# Tuning a helical minibinder against FlhE

The surface this binder covers on FlhE, a flagellar protein from Halomonadaceae, is a patchwork of strands and loops. Methionines, a leucine, an alanine and a proline offer nonpolar contact, exposed backbone offers hydrogen bonds, and several arginines and an aspartate add charge. The binder has 71 residues and meets this surface with its first and third helices.

Target sequence: MLSWPFKSLGWAVLLIAQLGNAHAATGSWSTQVPGLMVAMSDRASASQEVAPPAAANVQAAQIERVQWQFQHSPGALLSAWLCHPEQCVALPGMRGSTRALAGRTADAPLHFRFALRPGQRPVRVQGLQMIVNYQ

Starting binder: DEEAAFRLMNRLFNRAYEAYERGGPAAGAERLEYALENISDDSEDVDFDEEIEEVFERGFESMFEFFREQA

Predicted structure:
Amino acid sequence: MLSWPFKSLGWAVLLIAQLGNAHAATGSWSTQVPGLMVAMSDRASASQEVAPPAAANVQAAQIERVQWQFQHSPGALLSAWLCHPEQCVALPGMRGSTRALAGRTADAPLHFRFALRPGQRPVRVQGLQMIVNYQ
Amino acid sequence: DEEAAFRLMNRLFNRAYEAYERGGPAAGAERLEYALENISDDSEDVDFDEEIEEVFERGFESMFEFFREQA
């Protein structure tokens, strides 16, 4: 007779699942971005824009968090940003996670921007990756 | 506009770097010289003011020096 309580808990889970249309867009997508040459100190160099793949189902979803990564020589001094059409946010290092775009529409393209610190020689930035969590 | 000019410059420098990856510093510099010689064709719809031209000049000089240092 103890198995009946478990079946009751199963019914509650099913009810939650039937109300789940509101979060059908929850998920993540990831991409690699082509590398770029950063040769300007007083202007940013923009990476190629990347949009969510068709399979990501980002319609009506919002960004929750973005994880990023890029590489350059260890001695290079540059500033980095992650840009949504509505907002750019500063990236404090070569990898990390940010919630600063939380609430922005998830179906918009994103890109990186980089600028050299004054006196820096041109820097190759490569290994650009992002993981976008949306809900 | 200013954004279009800087995106053009980014494209030219990236193409020069790709040539450098395939054929070494001389190939990169040669591609960069080609870009400079043909800048008017690539910038046909882009308005350059004096400030933007100065940024371009510094960027090209820095990229030529970069290739020179790799040689």
């Amino acid at each position: 007779m103890l198995s009946w309580p478990f079946k009751s808990l199963g019914w509650a889970v099913l009810l939650i699942a039937q109300l789940g249309n509101a979060h059908a867009a929850t998920g993540s997508w990831s991409t690699q971005v082509p590398g770029l040459m950063v040769a300007m100190s007083d202007r940013a160099s923009a990476s190629q824009e990347v949009a969510p793949p068709a399979a990501a189902n980002v319609q009506a979803a919002q960004i929750e968090r973005v994880q990023w990564q890029f590489q350059h020589s260890p001695g290079a001094l540059l500033s980095a940003w992650l840009c949504h059409p509505e907002q750019c946010v500063a990236l404090p290092g070569m990898r990390g996670s940010t919630r600063a775009l939380a609430g922005r529409t998830a179906d918009a393209p994103l890109h990186f921007r980089f600028a050299l610190r004054p006196g820096q020689r041109p820097v190759r930035v490569q290994g650009l990756q992002m993981i976008v969590n949306y809900q | 506009d200013e954004e279009a000019a800087f995106r053009l410059m980014n494209r030219l420098f990236n193409r020069a770097y790709e040539a450098y990856e395939r054929g070494g510093p001389a190939a990169g510099a040669e591609r960069l010289e080609y870009a400079l010689e043909n800048i008017s064709d690539d910038s046909e719809d882009v308005d350059f003011d004096e400030e933007i031209e100065e940024v371009f000049e510094r960027g090209f000089e820095s990229m030529f020096e970069f290739f020179r240092e790799q040689a």

All structures and outcomes here are computed predictions, with no experimental check. Each mutant is made from the best design so far, called the parent, and compared with it. Substitutions are always in the binder.

## 1. What happens with R58Y/E65G?

Both positions lie in helix 3. Arg58 forms a salt bridge with FlhE's Asp42, while Glu65 rests against the target's Arg121 and pairs with its charge.

Result: The mutant ranks far worse, and no reliable binding pose emerges. Neither new residue can form a salt bridge, and glycine tends to destabilize helices, so either substitution could be responsible.

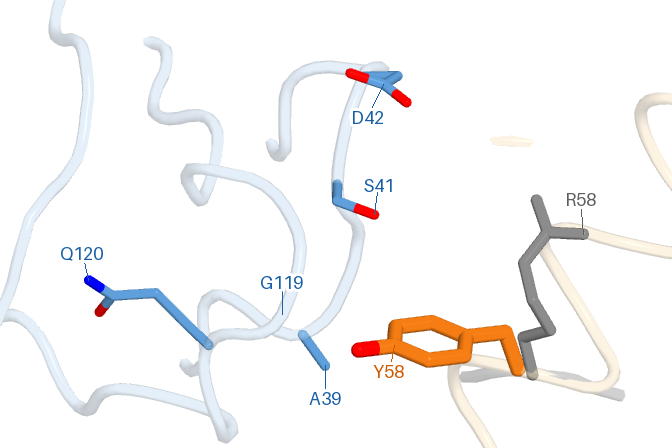
R58Y near FlhE's Ala39, Ser41 and Asp42, with the old side chain in gray, the new one in orange and target residues in blue. Only one of the repeated predictions is pictured each time, with dashes for its possible hydrogen bonds; some don't hold up in repeat predictions, and the text doesn't count them.

## 2. How does E3D/F13L fare?

In helix 1, Glu3 makes a salt bridge with the target's Arg113, and Phe13 lies against its Ala39. Both substitutions keep the general chemistry in a smaller side chain.

Result: Predicted binding is much weaker, with the binder's placement left uncertain. Aspartate may fall short of the arginine, or leucine may cover the small alanine less well than a broad ring does.

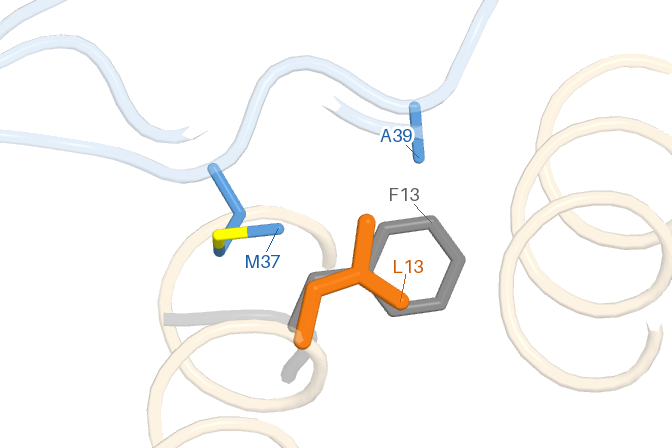
F13L beside Met37 and Ala39 of FlhE.

## 3. What does E2Q/M9F do?

Also in helix 1, Glu2 pairs with FlhE's Arg43, and Met9 touches its Met40.

Result: The pair is computed to be strongly unfavorable and yields no trustworthy complex. Glutamine gives up the negative charge, and a rigid ring may fit less easily than flexible methionine. Their effects cannot be separated here.

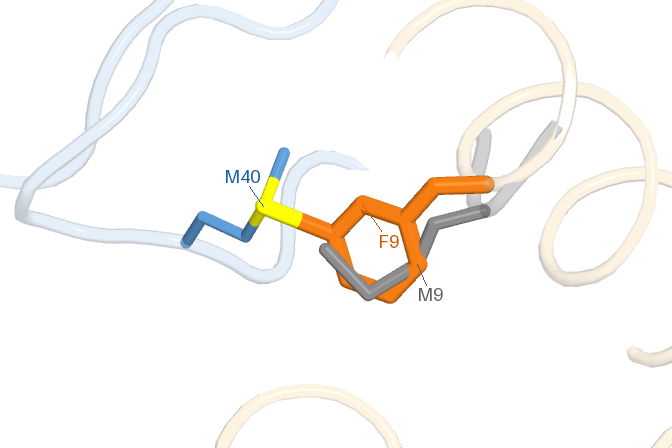
M9F next to the target's Met40.

## 4. What is the effect of Y17H?

Tyr17, farther along helix 1, lies against Met37 and Arg124 of the target. Histidine offers a smaller, more polar ring.

Result: This single substitution is predicted to be highly deleterious, and the binder finds no convincing pose. A polar imidazole may be a poor neighbor for a methionine and a positively charged arginine.

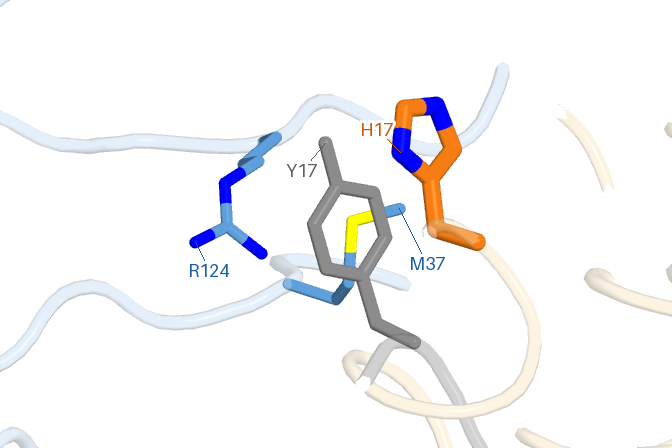
Y17H with FlhE's Met37 and Arg124.

## 5. How does D1S/N10Q compare?

Asp1, in the loop at the binder's N terminus, has no lasting contact with FlhE. Asn10 in helix 1 touches the target's Ser45 and hydrogen bonds to it.

Result: The mutant ranks better, and both substitutions pass into the new parent. Gln10 keeps the bond to Ser45, touches FlhE's Leu36 and hydrogen bonds to the backbone of its Met37. The binder's Arg7 also gains a bond to the backbone of target Ser47. Glutamine's extra methylene plausibly lets one amide bridge a strand and a loop, though a contribution from D1S cannot be excluded.

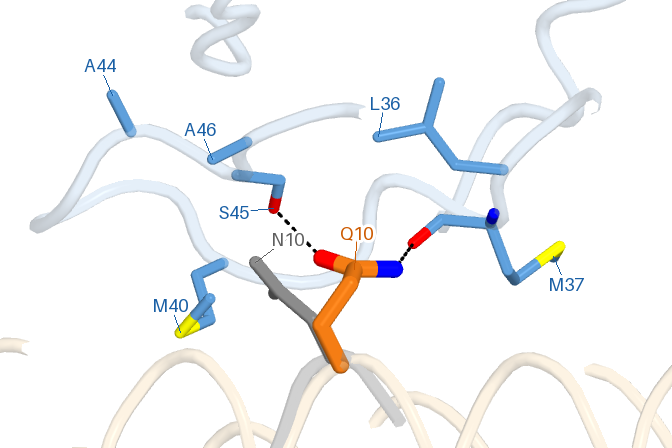
N10Q among target residues including Leu36, Met37 and Ser45.

## 6. What comes of E2N/Q10I?

Glu2 holds a salt bridge to FlhE's Arg43. Gln10 touches the target's Leu36 and bonds to its Ser45 and Met37 backbone.

Result: This is expected to be a much weaker binder, with no dependable pose. Isoleucine's side chain cannot make either hydrogen bond, and asparagine has no charge to offer, so both losses may matter.

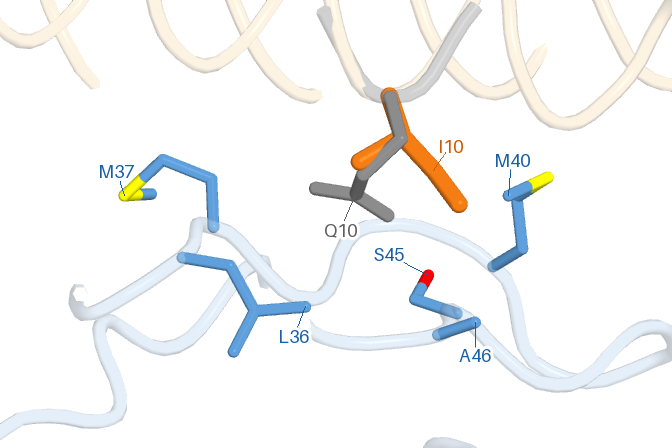
Q10I near FlhE's Leu36, Met37 and Ser45.

## 7. What does R58Y do alone?

This time Glu65 stays, and only Arg58, the helix 3 partner of FlhE's Asp42, changes.

Result: The mutant ranks far worse and cannot be placed with confidence. R58Y is enough to do the damage in this parent, which suggests that the target's aspartate needs a positive partner.

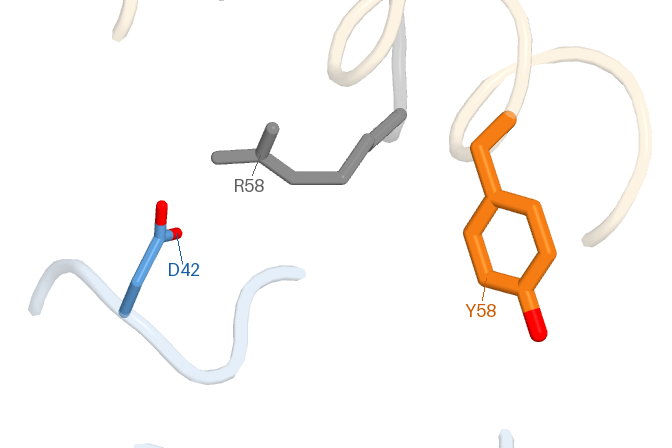
R58Y beside the target's Asp42.

## 8. How does Y17K fare?

Lysine puts a flexible, positively charged chain where the ring of Tyr17 meets FlhE's Met37 and Arg124.

Result: Predicted binding is far weaker, and the docking is unreliable. Repulsion from Arg124 is a likely cause. Together with histidine, lysine suggests that this spot dislikes polar groups able to carry a positive charge.

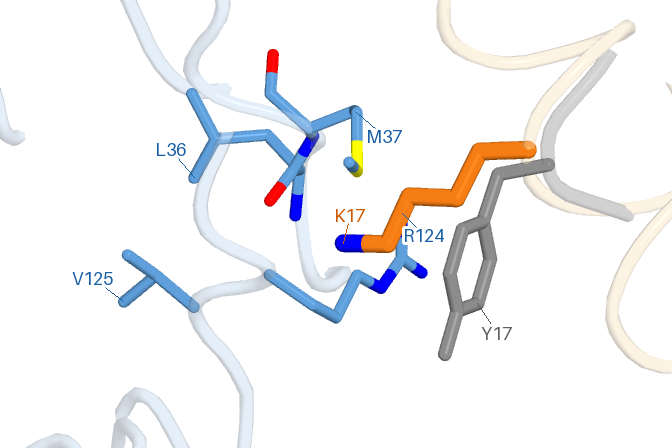
Y17K laid onto the parent's pose, near FlhE's Leu36, Met37 and Arg124.

## 9. What happens with N14L/F66Y?

Asn14 in helix 1 touches the target's Leu36 and hydrogen bonds to its Met37 backbone. Phe66 in helix 3 sits against FlhE's Met37 and Pro122.

Result: The combination is predicted to be strongly deleterious, leaving no well-defined complex. Leucine cannot supply the side-chain hydrogen bond, while tyrosine brings a hydroxyl to a nonpolar contact. Either could explain the drop.

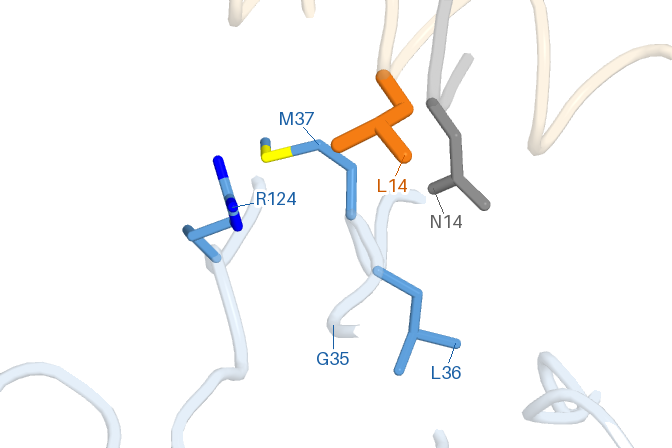
N14L with Gly35, Leu36, Met37 and Arg124 of the target.

## 10. What is the effect of F6Y?

In the parent, Phe6 of helix 1 leans against FlhE's Arg43. Tyrosine adds a hydroxyl to the same ring.

Result: The substitution is computed to be favorable and joins D1S/N10Q in the parent. Tyr6 still lies against Arg43, so the contacts do not explain the gain. A ring with a polar tip may simply suit a charged neighbor better.

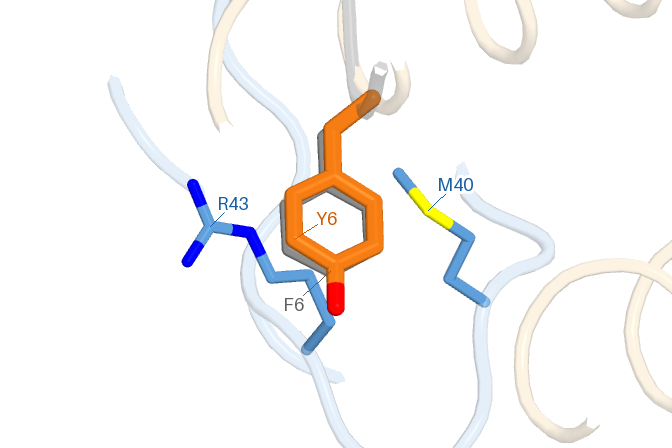
F6Y beside FlhE's Met40 and Arg43.

## 11. How does N14M/G59V compare?

Asn14 contacts the target's Leu36 and bonds to its Met37 backbone. Gly59 in helix 3 only grazes FlhE's Ala39.

Result: The mutant ranks far worse. Met14 spreads over the target's Gly35, Leu36, Met37 and Arg124 but lacks the backbone bond, and Val59 meets its Ala39 and Met40. The binder's Arg7 and Phe13 gain contacts with FlhE's Gln48 and Met37, respectively.

Meanwhile, Glu3 loses target Arg113 and sits near the like-charged target Glu49, Tyr6 leaves FlhE's Arg43, and Arg7 drops its bond to FlhE's Ser47. The added bulk may shift helix 1, trading specific polar interactions for less useful packing.

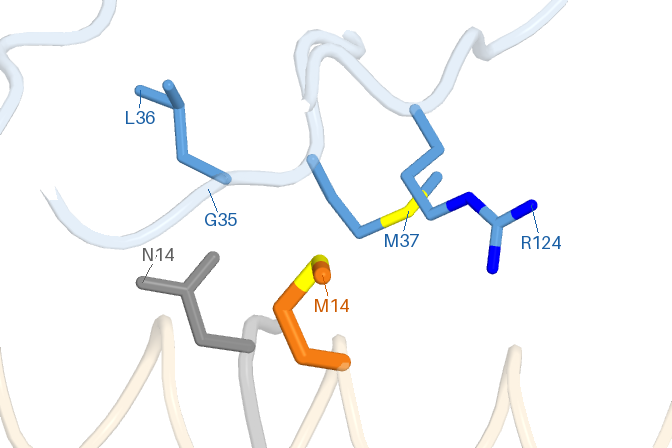
N14M among FlhE's Gly35, Leu36, Met37 and Arg124.

## 12. What comes of N14M/S62A?

Methionine again replaces the backbone-bonding Asn14, now alongside a change at Ser62, which touches FlhE's Pro122 from helix 3.

Result: The mutant is expected to be a much weaker binder. Met14 makes the same contacts as before, again without the hydrogen bond, and Ala62 only brushes the target's Ala39 and Pro122. Glu3 again trades FlhE's Arg113 for its Glu49, and Arg7 loses both its Ser47 bond and its proximity to Arg113.

Phe13 gains contact with target Met37, and the binder's Glu21 pairs with target Arg124, but these do not compensate. Similar rearrangements in two mutants point toward N14M, although it is never tested alone.

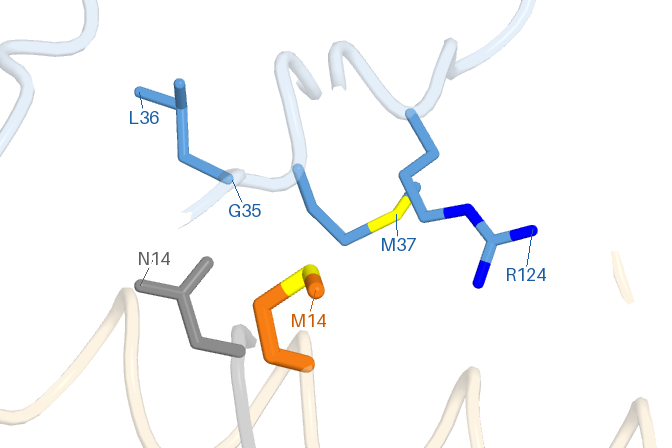
N14M in this mutant, with the target's Gly35, Leu36, Met37 and Arg124.

## 13. What does Y6F/F13K do?

Tyr6, against FlhE's Arg43, returns to phenylalanine, while Phe13, over the target's Ala39, becomes lysine.

Result: The pair is computed to be very unfavorable, with no credible pose. Y6F undoes an earlier gain, but designs with Phe6 can dock. A charge at the nonpolar contact of position 13 is therefore probably the larger problem.

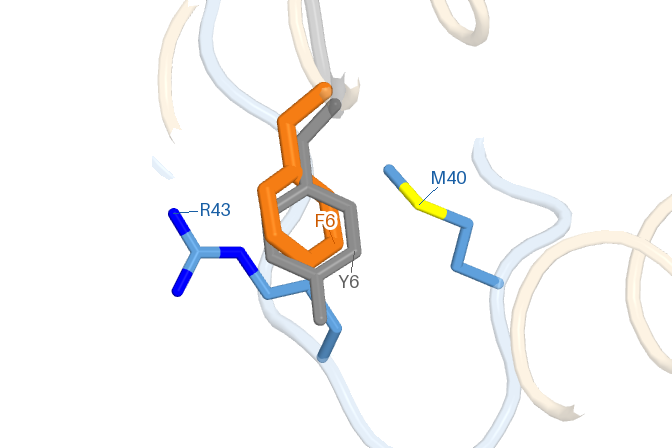
Y6F laid onto the parent's pose, near the target's Met40 and Arg43.

## 14. How does Y17A/F66I fare?

Two aromatic rings change together. Tyr17 touches FlhE's Met37 and Arg124, and Phe66 touches its Met37 and Pro122.

Result: The pair is predicted to be roughly neutral, and the parent stays. Ala17 still contacts the same target residues, while Ile66 lies against FlhE's Arg121 and Pro122. Phe13 picks up target Met37, and Glu21 forms a salt bridge with target Arg124. Glu3 and Arg7 both part from FlhE's Arg113, and Arg7 loses its bond to the Ser47 backbone.

These gains and losses may cancel. At least alongside Ile66, position 17 needs no ring, so histidine and lysine probably suffer from the chemistry they introduce.

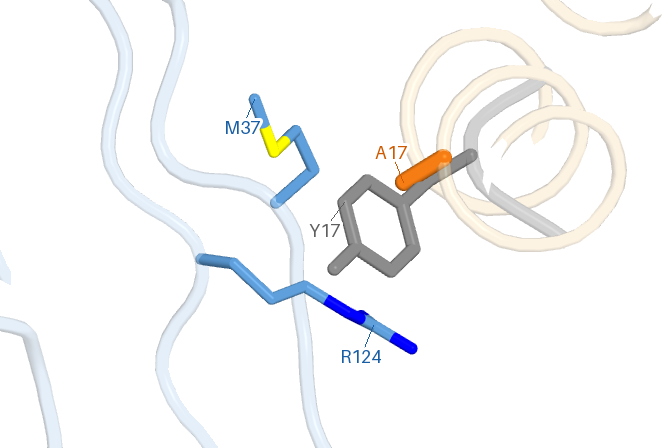
Y17A next to Met37 and Arg124 of FlhE.

## 15. What happens with F13W/S62L?

Phe13 covers the target's Ala39, and Ser62 meets its Pro122. Both side chains grow.

Result: Predicted binding is much weaker, and the arrangement of the complex is uncertain. Crowding is a reasonable guess, since either tryptophan or leucine could hold the helices away from the target's loops.

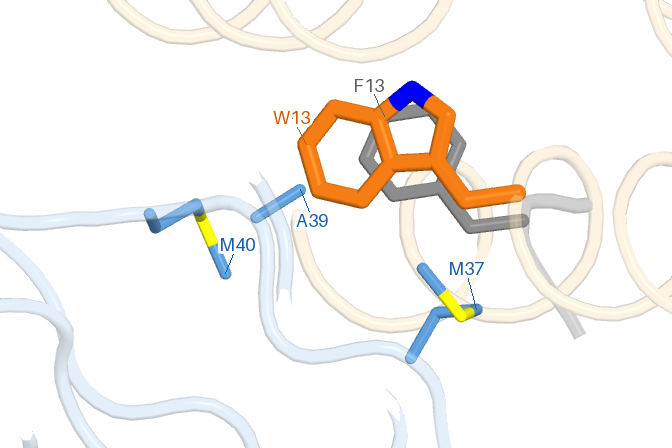
F13W near FlhE's Met37, Ala39 and Met40.

## 16. What is the effect of M63F/E69R?

In helix 3, Met63 nestles among FlhE's Met37, Ala39 and Pro122. Glu69 lies along the target's Arg121 and forms a salt bridge with it.

Result: The mutant ranks far worse, without a reliable pose. The charge reversal would set arginine against arginine, and phenylalanine may not fit where methionine can bend. Either or both may be at fault.

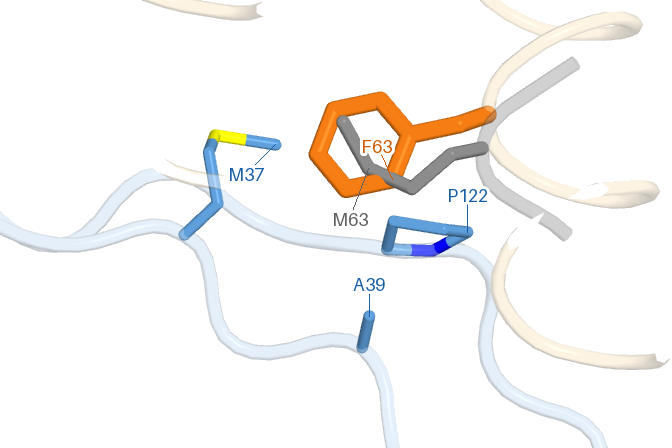
M63F with the target's Met37, Ala39 and Pro122.

## 17. How does A29K/S62A compare?

Ala29 in helix 2 makes no consistent contact with FlhE. Ser62 touches the target's Pro122, and this time it changes with Asn14 in place.

Result: The pair is predicted to be beneficial, and both substitutions are kept. Ala62 rests against Pro122, while Lys29 has no steady partner on the target. Alanine favors helices and suits a nonpolar proline ring, but lysine could also help indirectly, so neither earns sole credit.

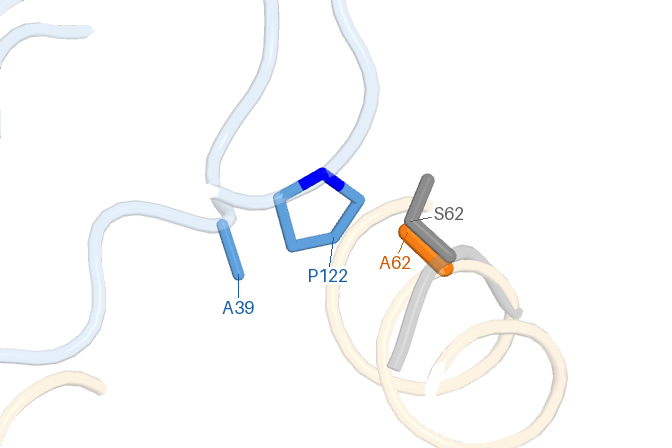
S62A beside FlhE's Ala39 and Pro122.

## What FlhE wants from a binder

The best design carries D1S/F6Y/N10Q/A29K/S62A. It ranks far better than the starting binder, and its interface is predicted with confidence.

Final binder: SEEAAYRLMQRLFNRAYEAYERGGPAAGKERLEYALENISDDSEDVDFDEEIEEVFERGFEAMFEFFREQA

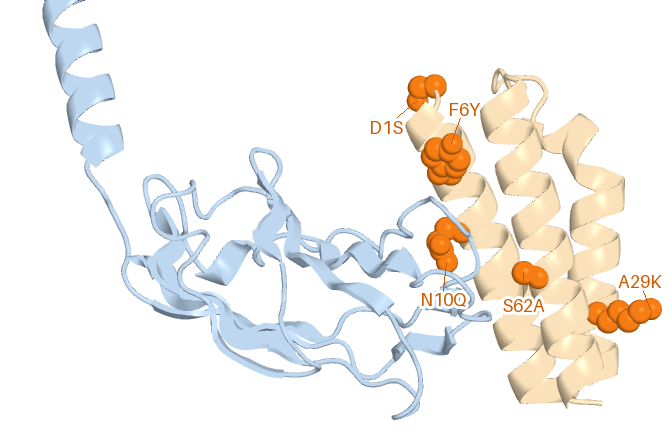
The whole final complex, with FlhE in pale blue, the binder in pale orange and side chains that differ from the start as orange spheres.

The predictions favor amides in helix 1 that hydrogen bond to the target's backbone. Gln10 and Asn14 both engage FlhE's Met37 this way, and Gln10 also reaches its Ser45. Tyrosine is preferred over phenylalanine at position 6, the only gain traced to a single substitution. In the final model it both touches and hydrogen bonds to the target's Arg43.

Around these, the favored design fits nonpolar side chains to FlhE's Met37, Ala39, Met40 and Pro122, using Met9, Phe13, Val55, Met63, Phe66 and a small Ala62. Tyr17 joins this patch, though Ala17 with Ile66 ranks about as well. Opposite charges complete the interface: Glu2 and Glu51 face the target's Arg43, Glu3 its Arg113, Glu69 its Arg121, and Arg58 its Asp42.

The predictions argue most directly against tyrosine at binder position 58 and histidine or lysine at 17. Paired substitutions also warn, less conclusively, against hydrophobic replacements at 10 and 14, replacing Phe13, adding bulk at 59, 62 or 63, and removing or reversing the charges that meet FlhE's arginines.